# A nanobody against a Capnocytophaga adhesin

The target is an adhesin from the bacterium Capnocytophaga, and the chain used here may be a single domain of it. The site is made largely of beta strands, with neighboring loops completing the surface.

Target sequence: MTSSIITNRIKVNIASGSNAQSDYVTLEKGRCIGVYYLPITSYEPENAVEISLRDPQGNVIIEPVDYRDYKHKGGGYVQGMKQVNFECNNNKFQVSILSDTALTSDLKGELVLLIQRDCLCDNNPQ

Starting nanobody sequence: QVQLVESGGGVVQPGRSLRLSCAASGFTLDNGIMGWYRQAPGKQRELVASIDVFMGRIRYADSVKGRFTISRDNSKNTMYLQMNSLKPEDTAVYYCATHENDQDYENGEQHWGQGTQVTVSS

Backbone model:
Amino acid sequence: MTSSIITNRIKVNIASGSNAQSDYVTLEKGRCIGVYYLPITSYEPENAVEISLRDPQGNVIIEPVDYRDYKHKGGGYVQGMKQVNFECNNNKFQVSILSDTALTSDLKGELVLLIQRDCLCDNNPQ
Amino acid sequence: QVQLVESGGGVVQPGRSLRLSCAASGFTLDNGIMGWYRQAPGKQRELVASIDVFMGRIRYADSVKGRFTISRDNSKNTMYLQMNSLKPEDTAVYYCATHENDQDYENGEQHWGQGTQVTVSS
Repeated sequence: MTSSIITNRIKVNIASGSNAQSDYVTLEKGRCIGVYYLPITSYEPENAVEISLRDPQGNVIIEPVDYRDYKHKGGGYVQGMKQVNFECNNNKFQVSILSDTALTSDLKGELVLLIQRDCLCDNNPQ
Repeated sequence: QVQLVESGGGVVQPGRSLRLSCAASGFTLDNGIMGWYRQAPGKQRELVASIDVFMGRIRYADSVKGRFTISRDNSKNTMYLQMNSLKPEDTAVYYCATHENDQDYENGEQHWGQGTQVTVSS
């Protein structure tokens, strides 16, 4: 078995004066093994800003937890990610981001998802 | 076309009540996160109340807890804000918004209404 690693990205974009984002996004087929938040703007809310993820059937696959749990923790690229384990299937997932207060500046960044795939060309012959 | 239309604003005396409505067209208010926001002159926009339909969670600003109630009527595709015991500091333009979008189409924009004025003065 040979596997490959790809990334999928979920945009985080909540304008100043707003408190929420709830977007659909297609995640490519494979097993998601890690996720981290990559900031674009320097704004870091001090209040709770919870991120959750639902699968195409509406099941919660990442429970709501503050965005700081998604910050890269160092110690190696993969090892510093938030550790997750769920299947992706080329279908729409839903990210929900909820701040408990209106933001005072724009929050922009990306959730970077590390997706492990099996190489289909290796799955078969012998 | 997606639209949100606020109504029910007006001029009222302190201690009175108003009910704001947010009617949606071009989509259904049955998913995601939605809420009421307000902006007074010279101030930043603030959250008044929001509802997360998936988690069944409702959140109020501390300044309105016990006085304001957010609700939905799915049969009318409308969200409401019942505002009781109104105070002068509640004077603002009130907006409703929804936060459901599809990133596969390169647009993560929120949908906002145009606002309705609430003025509380004696």

Nothing here rests on measurement: every structure and every effect on binding is a prediction. Residues are numbered sequentially along each chain, not by an antibody scheme.

In the starting model, the nanobody's CDR3 loop runs beside the target strand from A20 to T26 and also reaches K11 and K92. CDR1 meets target A20, S22 and L98, CDR2 spreads toward target R54, V60 and D100, and the framework rests against the target loop from G17 to N19. Each trial is compared with the parent, meaning the best design up to that point.

## The CDR2 loop

What happens when F54N replaces a phenylalanine in CDR2 with a small polar amide? The swap is expected to enhance affinity. Binder F54 lies against target R54 and Q94 without hydrogen bonding to either. N54 still touches the arginine, adds a backbone hydrogen bond with it, and forms a hydrogen bond to Q94. An amide can both donate and accept such bonds, so it probably suits these polar neighbors better than a bare ring. F54N is carried forward.

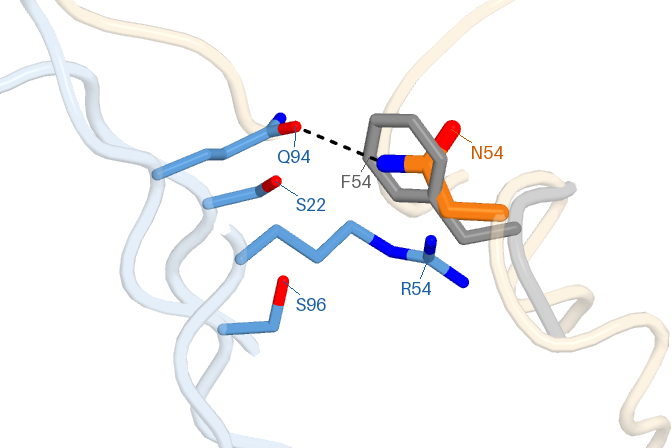
F54N beside target R54 and Q94, with the old side chain in gray, the new one in orange and target residues in blue. Dashes in these pictures mark polar contacts in a single prediction; the discussion ignores those that don't recur across predictions.

And if N54Y gives the same position a ring with a hydroxyl? This is expected to reduce affinity. Tyrosine keeps the hydrogen bonds with target R54 and Q94, leans on both residues and even gains a hydrogen bond to target Y24, so the contacts do not explain the loss. Both aromatic residues fare worse than asparagine here, which may reflect a preference for a compact side chain. The parent keeps N54.

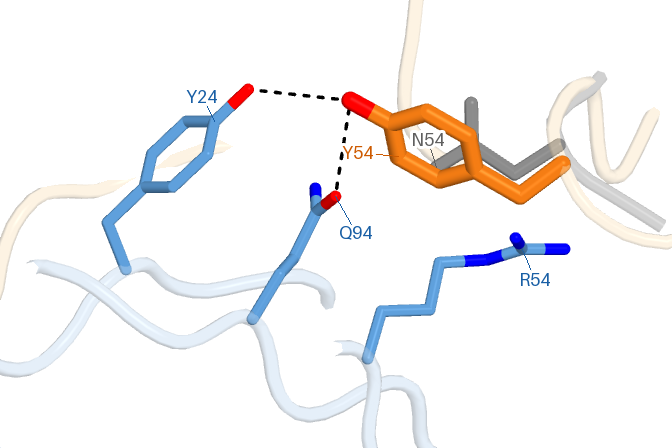
N54Y with target Y24, R54 and Q94.

## CDR3 and CDR1 along the target strand

How does the design respond when D102S exchanges an aspartate in CDR3 for serine? A large reduction in affinity is expected. Binder D102 sits against target K92 and forms a salt bridge with it, whereas serine only grazes target Y24. Serine is polar, but it is shorter and uncharged, and the loss of a negative partner for the lysine is the likely cost. D102 stays.

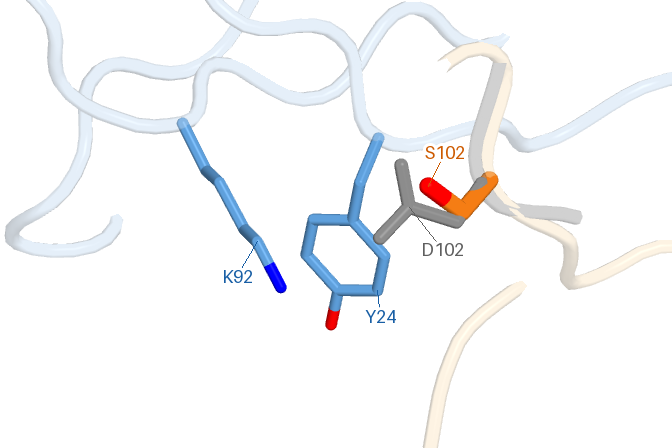
D102S with target Y24 and K92.

What about I33L, which exchanges an isoleucine in CDR1 for its isomer? It is expected to reduce affinity sharply. Binder I33 nestles against target A20, S22 and L98, while the leucine variant cannot be placed on the target with confidence. No new contacts are available to explain that. Since the two residues are alike in volume and hydrophobicity but branch at different carbons, shape is a reasonable suspect. The swap is dropped.

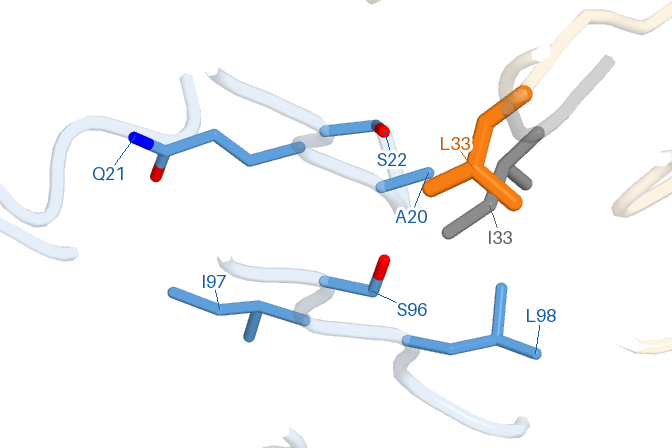
I33L among target A20, S22 and L98.

Suppose D104F puts phenylalanine in place of another CDR3 aspartate: what follows? Affinity is expected to fall steeply. Binder D104 rests on target T26, hydrogen bonds to its side chain and backbone, and forms a salt bridge with target K92. The variant has no reliable modelled position. A phenyl ring can supply none of those polar interactions, and its bulk may add to the trouble. The parent retains D104.

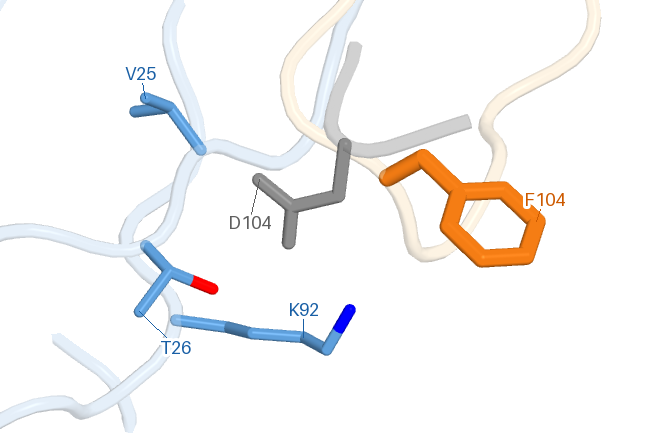
D104F near target V25, T26 and K92.

Can asparagine stand in for histidine earlier in CDR3, as H99N? The swap is expected to reduce affinity. Binder H99 touches target A20 and Q21, and its backbone hydrogen bonds to that of S22. Of these, N99 keeps only the A20 contact.

The effects also spread: binder Q110 loses its hydrogen bond to the target A20 backbone, while binder S50 gains one to target N19 and binder R57 comes against target L98. Those gains apparently do not make up for a looser fit along the strand, and H99 remains.

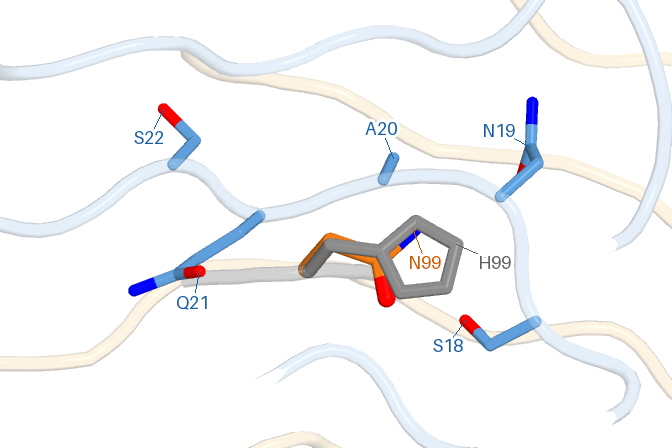
H99N beside the target stretch from S18 to S22.

Back in CDR1, what does I33V do by shortening the side chain by a carbon? Reduced affinity is expected, though the loss is milder than with leucine. Valine still meets target A20 and S22 but no longer reaches L98. It branches next to the backbone as isoleucine does, which may preserve the fit, while isoleucine's extra carbon seems to supply the reach. The parent keeps I33.

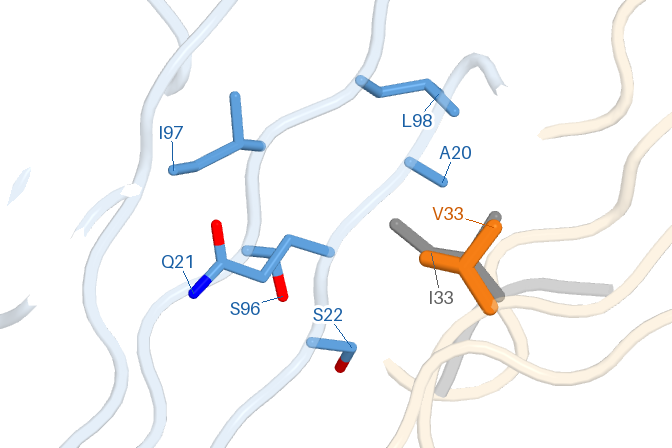
I33V with target A20, S22 and L98.

## The middle of CDR3 and the flanks of CDR2

What comes of making R57S in CDR2 together with D102P in CDR3? The pair is expected to reduce affinity greatly. In the parent, binder R57 only brushes target E50, while binder D102 holds its salt bridge to target K92. With both swaps, no trustworthy arrangement of the complex emerges. The earlier serine result casts suspicion on position 102, but this trial alone cannot divide the blame. Neither swap is kept.

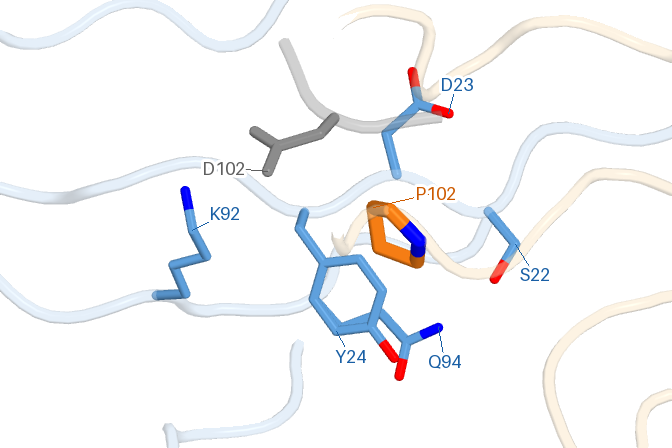
D102P from the paired swap, laid onto the earlier design's pose, with target Y24, K92 and Q94.

How, then, does D102P fare alone? It too is expected to reduce affinity greatly, and again the binder's placement is uncertain. Proline removes the charge that pairs with target K92 and also restricts the backbone, either of which could matter. This swap is enough for a large loss, although the effect of R57S alone remains unknown. The parent is unchanged.

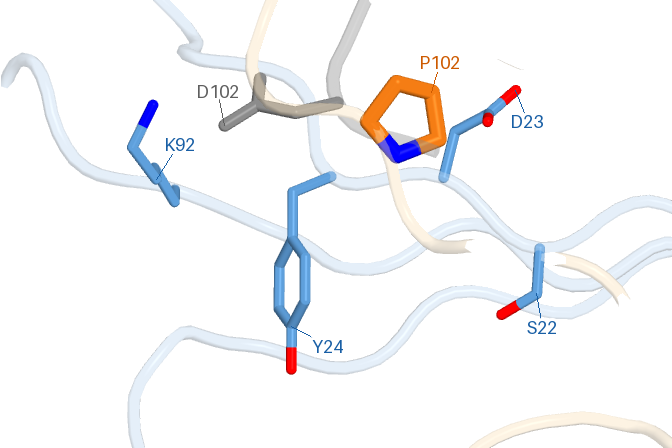
D102P with target S22, D23, Y24 and K92.

What if proline goes one position along, as Q103P? Here the expected reduction in affinity is severe. Binder Q103 lies against target K11, D23 and V25, hydrogen bonds to D23 and the K11 backbone, and pairs its own backbone with that of target Y24. The variant yields no dependable pose. Proline lacks both the side-chain amide and the backbone NH of glutamine, so it probably disrupts both kinds of bonding. Q103 stays.

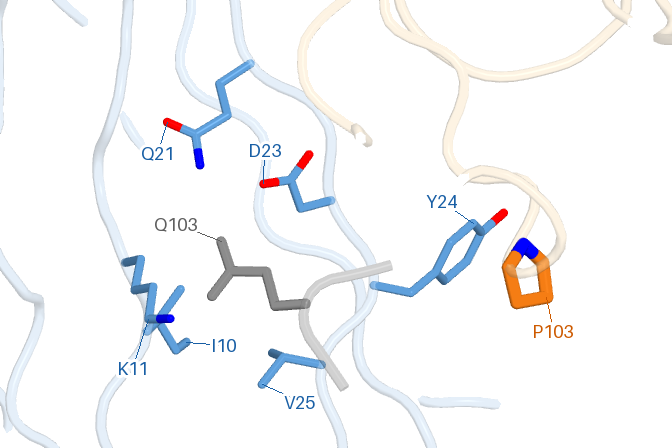
Q103P laid onto the earlier design's pose, with target K11, D23, Y24 and V25.

At the start of CDR2, what does S50R do by trading serine for a long, positive arginine? A much lower affinity is expected. Binder S50 makes only glancing contact with target N19, and the arginine variant cannot be positioned confidently. There may be too little room for so large a residue, since a side chain that hardly touches the target need not have open space around it. The swap is set aside.

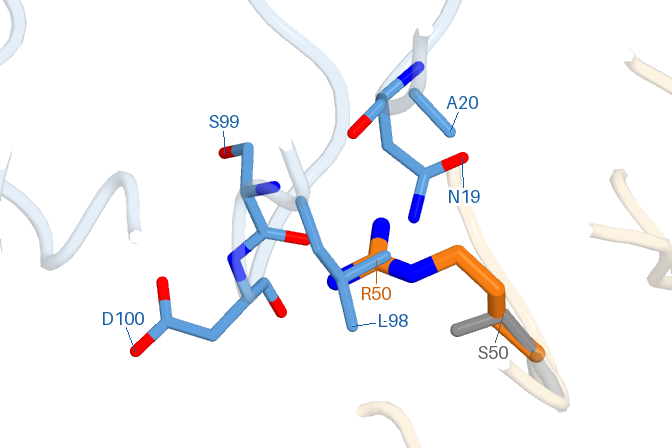
S50R laid onto the earlier design's pose, with target N19, L98 and D100.

## CDR1 and the flanks of CDR3

How does a polar side chain do at binder position 33, through I33Q? It is expected to reduce affinity substantially. Isoleucine's packing against target A20, S22 and L98 gives way to a complex too uncertain to read. The alanine and leucine side chains offer an amide no hydrogen-bond partners, so burying glutamine there would plausibly be costly. I33 is retained.

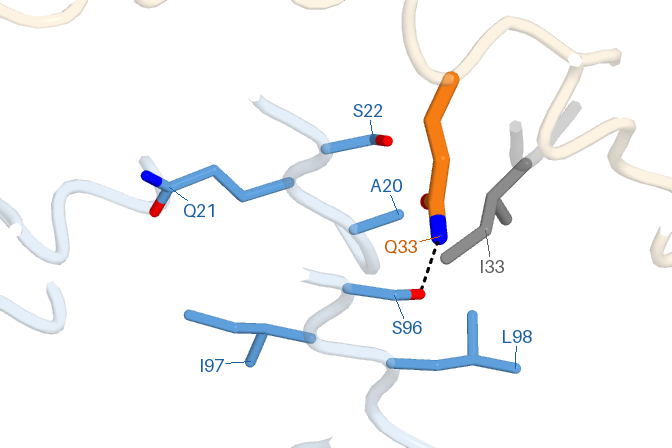
I33Q among target A20, S22 and L98.

What happens when Y105S takes an aromatic ring out of CDR3? Enhanced affinity is expected. Binder Y105 just skims target K92, and serine makes no lasting contact with the target, so the contacts offer no clear reason for the gain. Perhaps a small polar residue lets the loop settle more easily than a bulky ring with little to do. Y105S joins F54N in the parent.

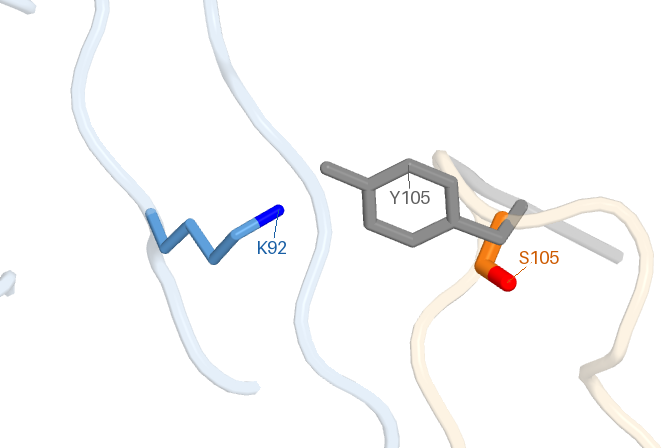
Y105S with target K92.

And what of I33W, which brings tryptophan into CDR1? This swap is expected to reduce affinity heavily. Tryptophan holds no steady contact with the target, where isoleucine meets A20, S22 and L98, and the whole binder shifts. Binder N31 loses its hydrogen bond to target Y24, binder Y37 loses its bond to target N19, and binder R45 leaves target G17. The ring appears too large for the site, and the parent keeps I33.

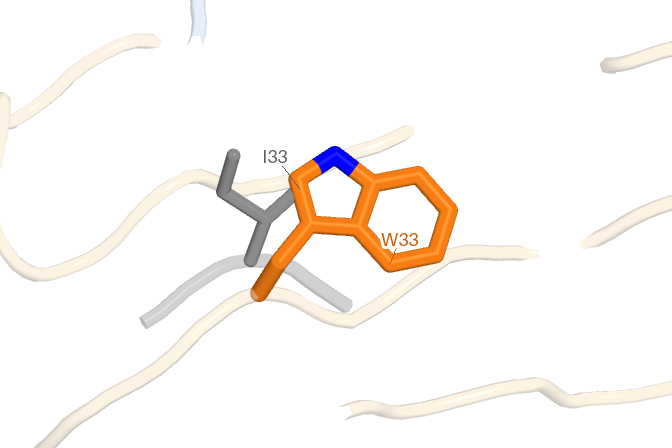
I33W, with the old binder laid onto the new pose.

What do E100Y and N101G, neighbors in CDR3, do together? They are expected to enhance affinity. Binder E100 both touches and hydrogen bonds to target Y24, and Y100 keeps only the packing. G101 preserves asparagine's backbone hydrogen bonds with target S22, D23 and Y24, which need no binder side chain. Nearby, binder D102 gains contact with target Y24, while binder H99 loses its backbone pairing with target S22.

A ring may sit well against Y24, or glycine may let the backbone adjust, but neither swap is tested alone and neither can take the credit. Both are carried forward.

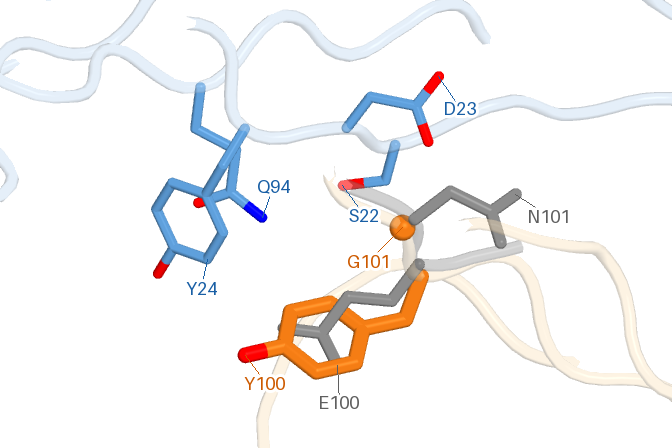
E100Y and N101G with target S22, D23, Y24 and Q94.

Does it matter if Y100H replaces that tyrosine with histidine? Affinity is expected to stay about the same. Binder Y100 rests against target Y24, whereas histidine only lightly touches target S22 and D23. Losing that packing at no clear cost suggests that tyrosine is not essential here. With no gain from the swap, the parent keeps Y100.

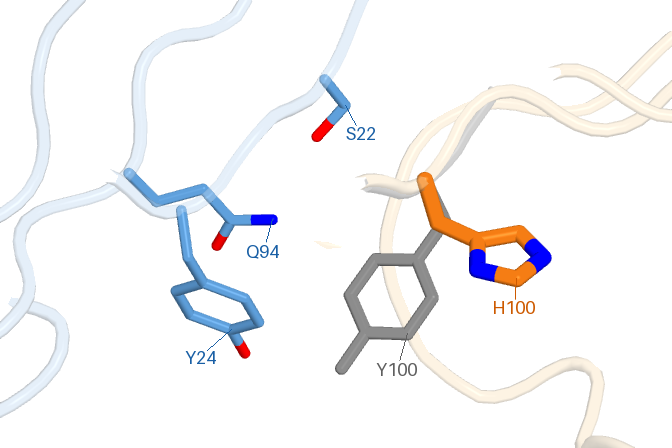
Y100H near target S22, Y24 and Q94.

## The whole interface

The best design overall carries F54N, E100Y, N101G and Y105S. Together they are expected to enhance affinity greatly over the start, and the interface is modelled with confidence.

Final nanobody sequence: QVQLVESGGGVVQPGRSLRLSCAASGFTLDNGIMGWYRQAPGKQRELVASIDVNMGRIRYADSVKGRFTISRDNSKNTMYLQMNSLKPEDTAVYYCATHYGDQDSENGEQHWGQGTQVTVSS

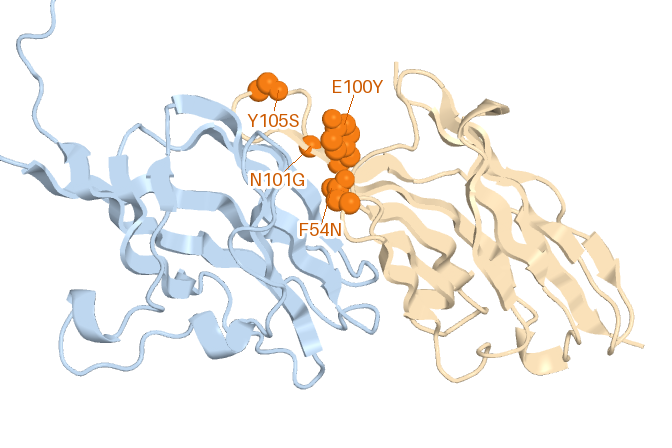
The final complex, with the target in pale blue, the binder in pale orange and side chains that differ from the start as orange spheres.

So what does this target want from a binder? The predictions favor a CDR3 whose backbone, at positions 101 and 103, pairs with the target strand from S22 to Y24. Around that pairing they favor histidine at 99, glutamine at 103, and aspartates at 102 and 104 facing target K92. Position 100 accepts tyrosine or histidine alongside glycine at 101, and serine is preferred to tyrosine at 105.

Outside CDR3, the predictions favor isoleucine at 33, spanning target A20, S22 and L98, and a compact amide at binder position 54 beside target R54 and Q94. They weigh against aromatic rings at 54, arginine at 50, proline at 102 or 103, removal of either aspartate, and a side chain at 33 that is shorter, bulkier, more polar or differently branched.